Biochemist: How does a binder grip a site where greasy valine and alanine side chains lie among arginines and glutamates, whose charges need water or a partner? The target is an RNA-binding protein from Hyphomicrobiales, possibly just one domain of it.

Target sequence: MAVRQRLDKWLWFARVASSRSLAARLVAEGHVRLNARRVETPAKPVQPGDVLTIALERQVRVLKILAPGTHRGGFPEASLLFEDLTSRSQS

Starting minibinder, 90 residues: MSRAEREEAARKLIEFFREILILFKVFGDDPDHARRIYLRMRRRFLRSGGRISREDLERADSLARLLKEDQAAAVREARELLRKALRAAQ

This is the structural model for those sequences.
């Protein structure tokens, strides 16, 4: 059984976005790709193994989802939700 | 400039070109949007003290404009900028 969580909520738990509304806006405005595909639905379910490419205001990140969020912790707790693949994305 | 400063400058430039490559590959199917993101990344890079030759910066700017006409070419050339920066850091 796949554990699924709304994309906007996950981005907020992972501290990719500082608020739920910013997370939803990032998705709705096309700043997030899910497994390289367009996604514009903030409620889109995501699960461990999914890869997100996120165009933030001043940088691009590539994150592999490792777990859903359960609460909004600090940055060390948030970093456990993903593997950052940005430095490995060159081919 | 010290060795540490040269190494930091090389790391920043490599990261900048890597992010450009990702942006062009993944978001280049919407080239106007990708170019707006590029311009913000460019501003961040320069304001953070990023060091880049005028020629390479002008090349990156031209590739961001090329996305609209030929994304594949823009991606290939961005990859070459990254490879050049990686070789220079050896």
């Amino acid at each position: 059984m796949a554990v699924r969580q709304r994309l906007d909520k996950w981005l907020w738990f992972a501290r990719v976005a500082s608020s739920r509304s910013l997370a939803a806006r990032l998705v709705a405005e096309g700043h997030v790709r899910l497994n390289a595909r367009r996604v514009e639905t903030p409620a889109k379910p995501v699960q461990p193994g999914d890869v997100l490419t996120i165009a933030l205001e001043r940088q691009v990140r590539v994150l592999k989802i490792l777990a859903p969020g359960t609460h909004r912790g600090g940055f060390p707790e948030a970093s456990l939700l993903f593997e950052d693949l940005t430095s490995r994305s060159q081919s | 400039m010290s060795r540490a400063e040269r190494e930091e400058a090389a790391r920043k430039l490599i990261e900048f070109f890597r992010e450009i490559l990702i942006l062009f590959k993944v978001f280049g199917d919407d080239p106007d949007h990708a170019r707006r993101i590029y311009l913000r990344m460019r501003r961040r890079f320069l304001r953070s003290g990023g060091r880049i030759s005028r020629e390479d910066l002008e090349r990156a700017d031209s590739l961001a404009r090329l996305l609209k006409e030929d994304q594949a070419a823009a991606v290939r050339e961005a990859r070459e900028l990254l490879r050049k920066a990686l070789r220079a850091a050896q």

Structural biologist: It has to cover nonpolar surface without stranding those charges. Every structure and effect here is predicted, and none rests on a binding measurement.

Biochemist: What does R to D at position 44, in the binder's second helix, do?

Structural biologist: That variant is predicted to bind far more weakly. R44 rests against target R58 and hydrogen-bonds to its backbone, whereas the variant has no reliable placement. Aspartate probably lacks the reach, and its side chain cannot donate that bond.

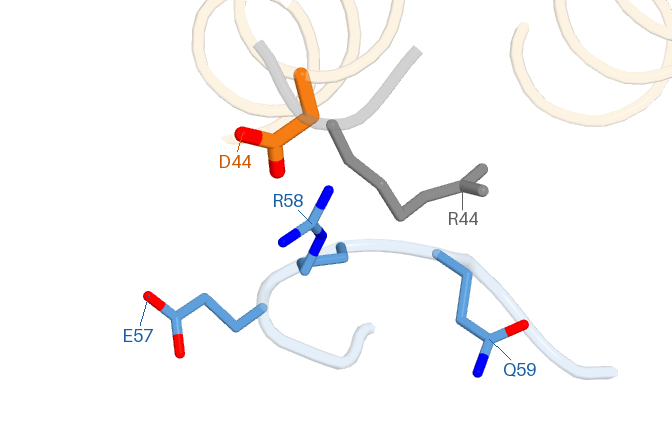
R to D at position 44 near target E57, R58 and Q59, with the old side chain gray, the new orange and target residues blue. Only one of the repeated predictions is pictured each time, with dashes for its possible hydrogen bonds; only those that persist from model to model count as bonds in the text.

Biochemist: And M to L at position 41, on the same helix?

Structural biologist: Predicted binding is far tighter, making this the current lead. Methionine meets target R58, while leucine lies against Q59 and V60, where its branched hydrocarbon may fit better. Binder L23 and H33 lose their contacts with target V60 and H31, respectively.

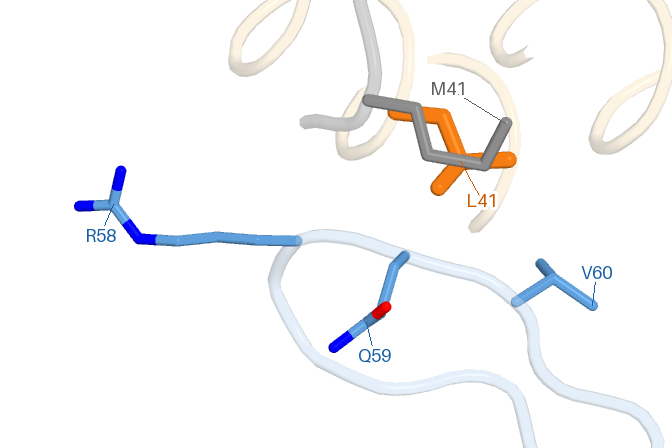
M to L at position 41, beside target R58, Q59 and V60.

Biochemist: Building on that, L to N at position 21, in the first helix?

Structural biologist: Predicted binding is about the same, so leucine stays. It only grazes target S89, and asparagine finds no lasting partner, suggesting little is at stake. Binder H33 regains its hydrogen bond to target H31.

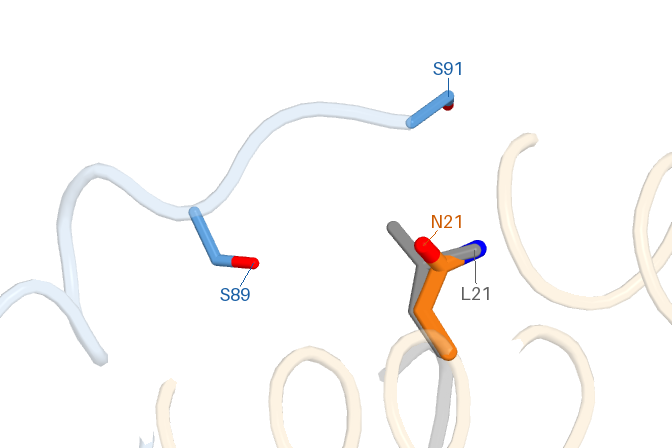
L to N at position 21, with target S89 and S91.

Biochemist: R to W at position 79, in the fourth helix?

Structural biologist: This is predicted to bind more weakly than the current lead. Arginine brushes target S91, and tryptophan brushes Q90 and S91. Such faint contacts don't explain the loss.

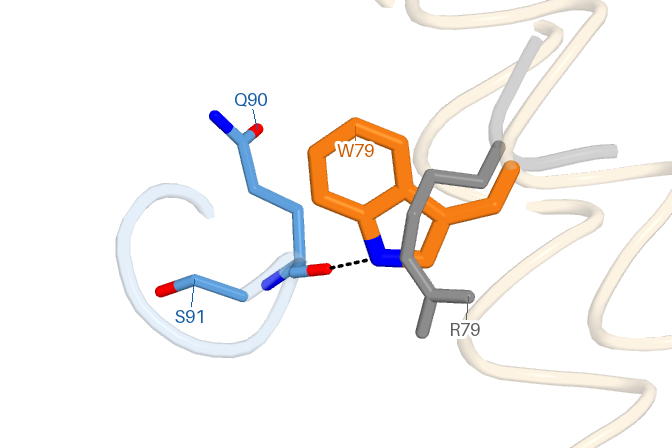
R to W at position 79, with target Q90 and S91.

Biochemist: What about D to F at position 29, in the loop after the first helix?

Structural biologist: Much weaker binding is predicted. D29 forms a salt bridge with target R33, and with phenylalanine no convincing complex emerges. Removing the arginine's charge partner is the likely cause.

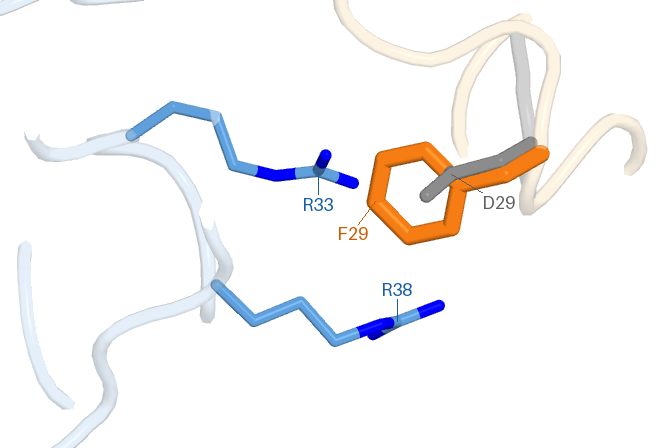
D to F at position 29, overlaid on the earlier pose beside target R33 and R38.

Biochemist: L to G at position 41?

Structural biologist: The variant is predicted to bind far more weakly. Glycine has no side chain to cover target Q59 and V60 as leucine does, and the binder's placement becomes uncertain. Its flexibility may also loosen the helix.

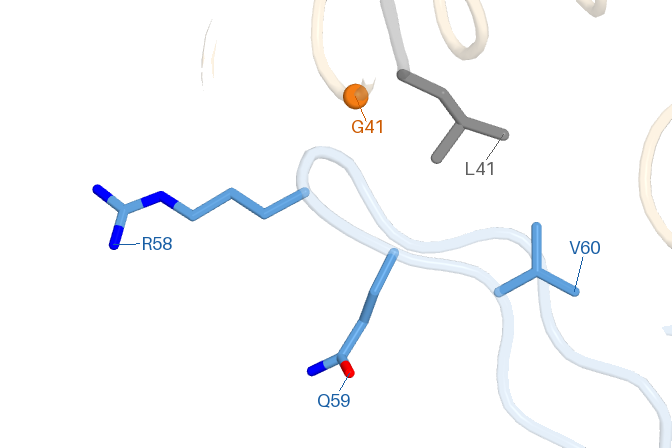
L to G at position 41, near target R58, Q59 and V60.

Biochemist: F to Q at position 27, in the first helix?

Structural biologist: Modelled binding is far weaker. The ring spans target H31, R33, T53 and A55, while glutamine yields no dependable arrangement. A flexible amide is presumably a poor cover for that strand surface.

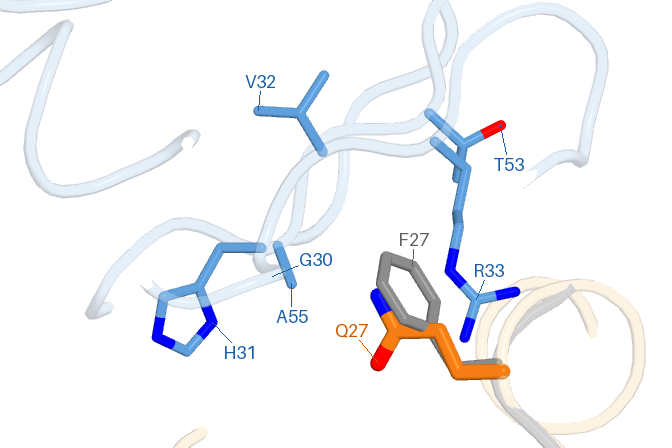
F to Q at position 27, overlaid on the earlier pose with target H31, R33, T53 and A55.

Biochemist: And F to H at position 27?

Structural biologist: It too is predicted to bind much more weakly, with no trustworthy fit on that patch. Histidine is aromatic but smaller and more polar, so both mutations suggest a need for broad hydrophobic surface.

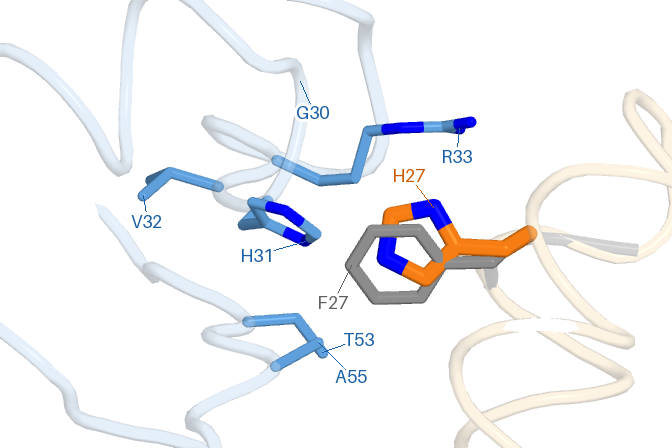
F to H at position 27, overlaid on the earlier pose with target H31, R33, T53 and A55.

Biochemist: Next door, V to N at position 26?

Structural biologist: Weaker binding is expected. The backbone hydrogen bond to target R33 and the contact with T53 survive, but valine's packing against R33 goes. Binder K25 gains a hydrogen bond to the backbone of target S91, apparently without compensating.

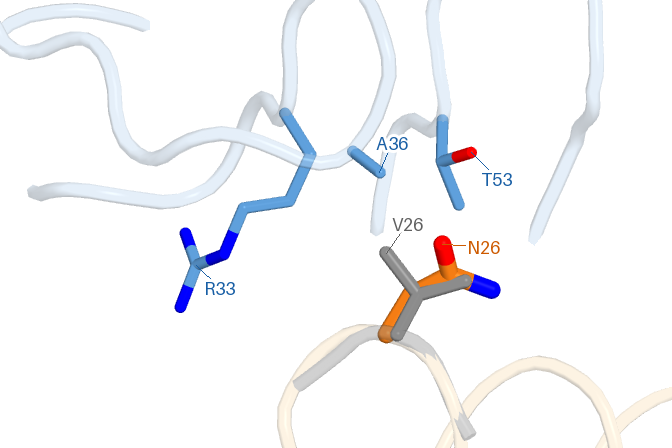
V to N at position 26, with target R33, A36 and T53.

Biochemist: V to Y at position 26?

Structural biologist: This is also predicted to bind more weakly. Tyrosine keeps the backbone bond and target T53, but leans on A36 instead of R33. Among other shifts, binder D29 gains a salt bridge to target R38, while binder E19 leaves target Q59 and V60. The bulk may disturb how the helix sits.

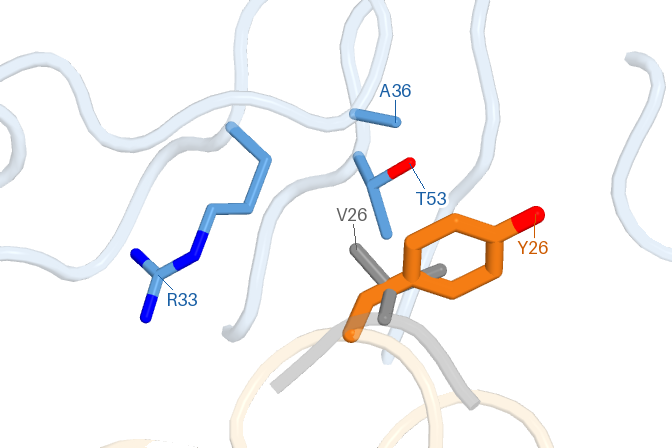
V to Y at position 26, with target R33, A36 and T53.

Biochemist: I to A at position 37, in the second helix?

Structural biologist: The prediction is far weaker binding. Isoleucine sits against target A55, and the alanine variant cannot be placed with confidence. A lone methyl probably leaves a gap in the hydrophobic contact.

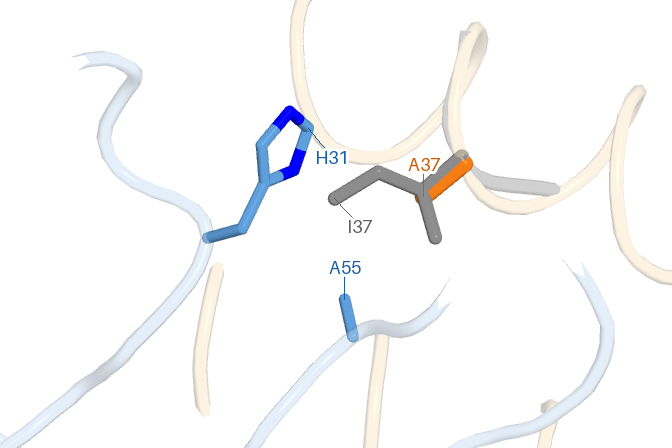
I to A at position 37, overlaid on the earlier pose with target H31 and A55.

Biochemist: V to S at position 26?

Structural biologist: Predicted binding is essentially unchanged, and valine stays. Like asparagine, serine keeps the backbone bond and target T53 while giving up packing against R33. That lost packing alone therefore can't explain asparagine's result, and small size seems to matter more than hydrophobicity.

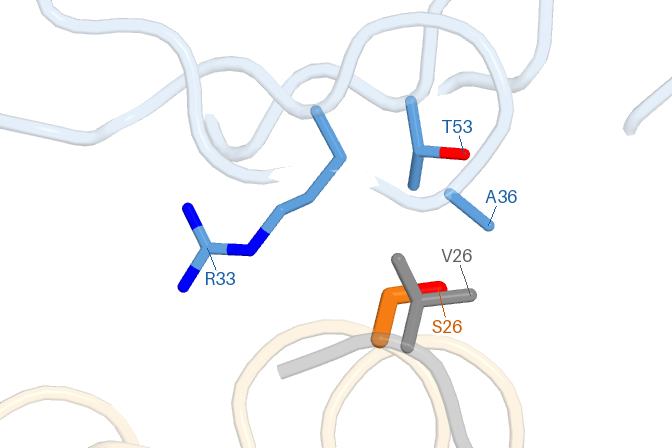
V to S at position 26, with target R33, A36 and T53.

Biochemist: E to R at position 15, in the first helix?

Structural biologist: This variant is predicted to bind more tightly, so R15 joins L41 in the current lead. Glutamate has no steady partner, while arginine skims target R58 and Q59. Binder R43 also gains a salt bridge with target E57, so the benefit may be indirect.

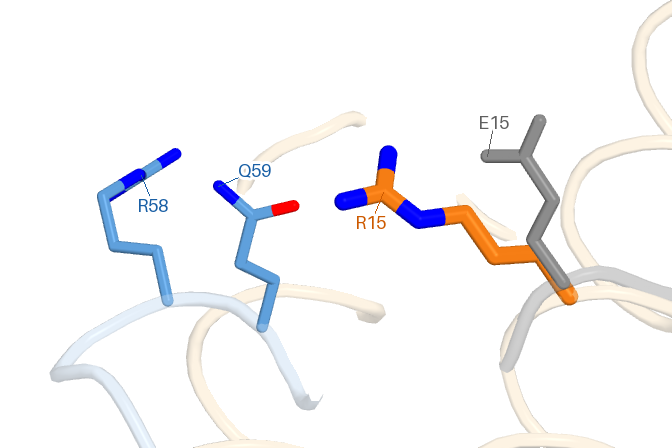
E to R at position 15, near target R58 and Q59.

Biochemist: One turn along, E to R at position 19?

Structural biologist: It is predicted to bind far more weakly. In the current lead, E19 lies against target Q59 and V60 and hydrogen-bonds to the V60 backbone. Arginine meets target E57 instead, and the binder shifts, losing contacts with target V62, S87 and Q90. The long cation may not fit the original niche.

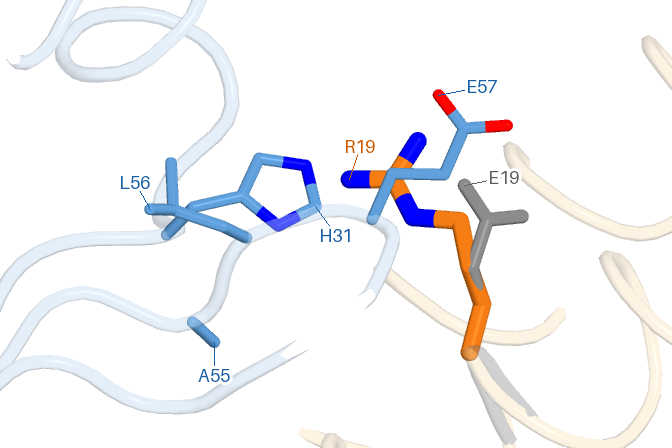
E to R at position 19, with the old binder overlaid on the new pose near target H31, A55, L56 and E57.

Biochemist: R to D at position 18, on that same helix?

Structural biologist: Computed binding is much weaker. Arginine rests on target S87, which aspartate scarcely reaches, and binder L21 and L82 both lose target Q90. A long side chain may help hold this stretch of target, though charge could matter too.

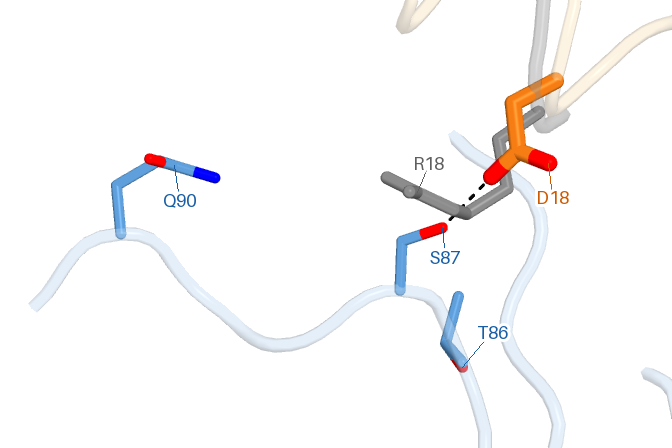
R to D at position 18, with target T86, S87 and Q90.

Biochemist: E to S at position 19?

Structural biologist: That is predicted to bind far more tightly and becomes the current lead. Serine keeps target Q59, V60 and the backbone hydrogen bond, plausibly without the cost of partly burying a charge. Binder R15, R18 and H33 gain contacts with target Q59, T86 and the E29 backbone, respectively. Some contacts go, including binder L41's with target V60 and binder R43's salt bridge.

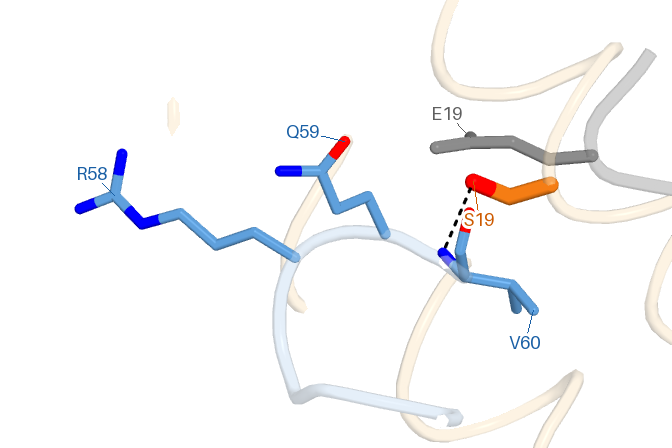
E to S at position 19, beside target R58, Q59 and V60.

Biochemist: R to Y at position 40, in the second helix?

Structural biologist: Far weaker binding is predicted. Arginine only lightly meets target H31 and E57, yet tyrosine leaves the complex ill defined. Those slight contacts don't account for so large an effect.

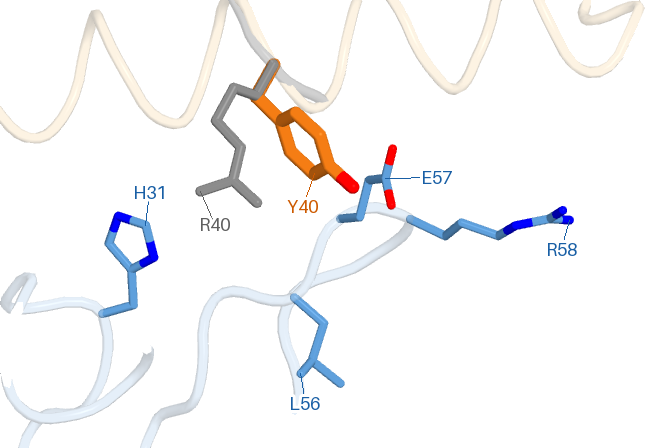
R to Y at position 40, overlaid on the earlier pose with target H31, L56, E57 and R58.

Biochemist: K to Q at position 25, in the first helix?

Structural biologist: It is predicted to bind about as tightly, so lysine stays. Either residue just grazes target S89, suggesting the charge matters little here.

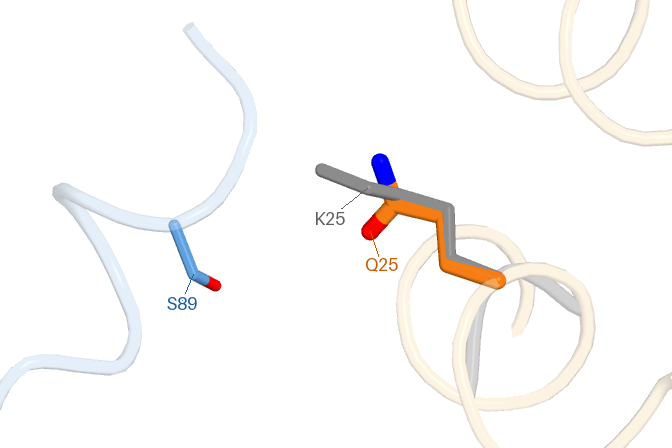
K to Q at position 25, near target S89.

Biochemist: Which design comes out best overall?

Structural biologist: The one combining M to L at position 41, E to R at position 15 and E to S at position 19. It is predicted to bind far more tightly than the start, with a confidently modelled interface.

Final sequence: MSRAEREEAARKLIRFFRSILILFKVFGDDPDHARRIYLRLRRRFLRSGGRISREDLERADSLARLLKEDQAAAVREARELLRKALRAAQ

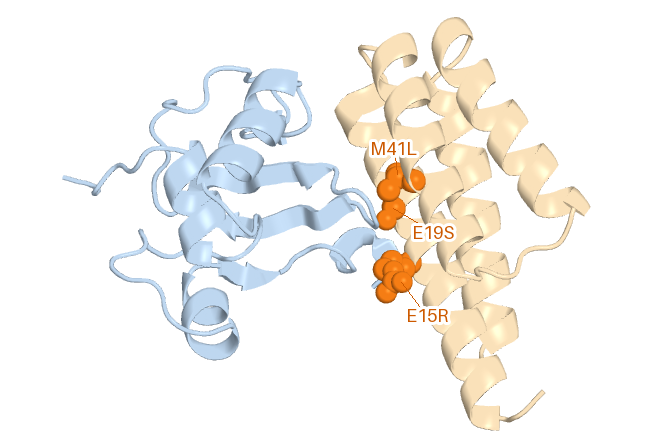
The whole final complex, with the target pale blue, the binder pale orange and side chains that differ from the start as orange spheres.

Biochemist: So what does this target want from a binder?

Structural biologist: The predictions favor a hydrophobic center: binder F27 across target H31, R33, T53 and A55, binder I37 against target H31 and A55, and binder L41 beside target R58 and Q59. Binder I22 covers target V60 and V62, though no mutation tests it.

Around that center, they favor a small, neutral hydrogen-bonding residue at 19 for the target's V60 backbone, a carboxylate at 29 for target R33, a compact residue at 26, and arginines at 15, 18 and 44. They also favor keeping binder R40 and R79, for unclear reasons. They argue against polar replacements at 27, trimming 37 or 41, larger side chains at 26, arginine at 19, aspartate at 18 or 44, and trading the charge at 29 for a greasy ring.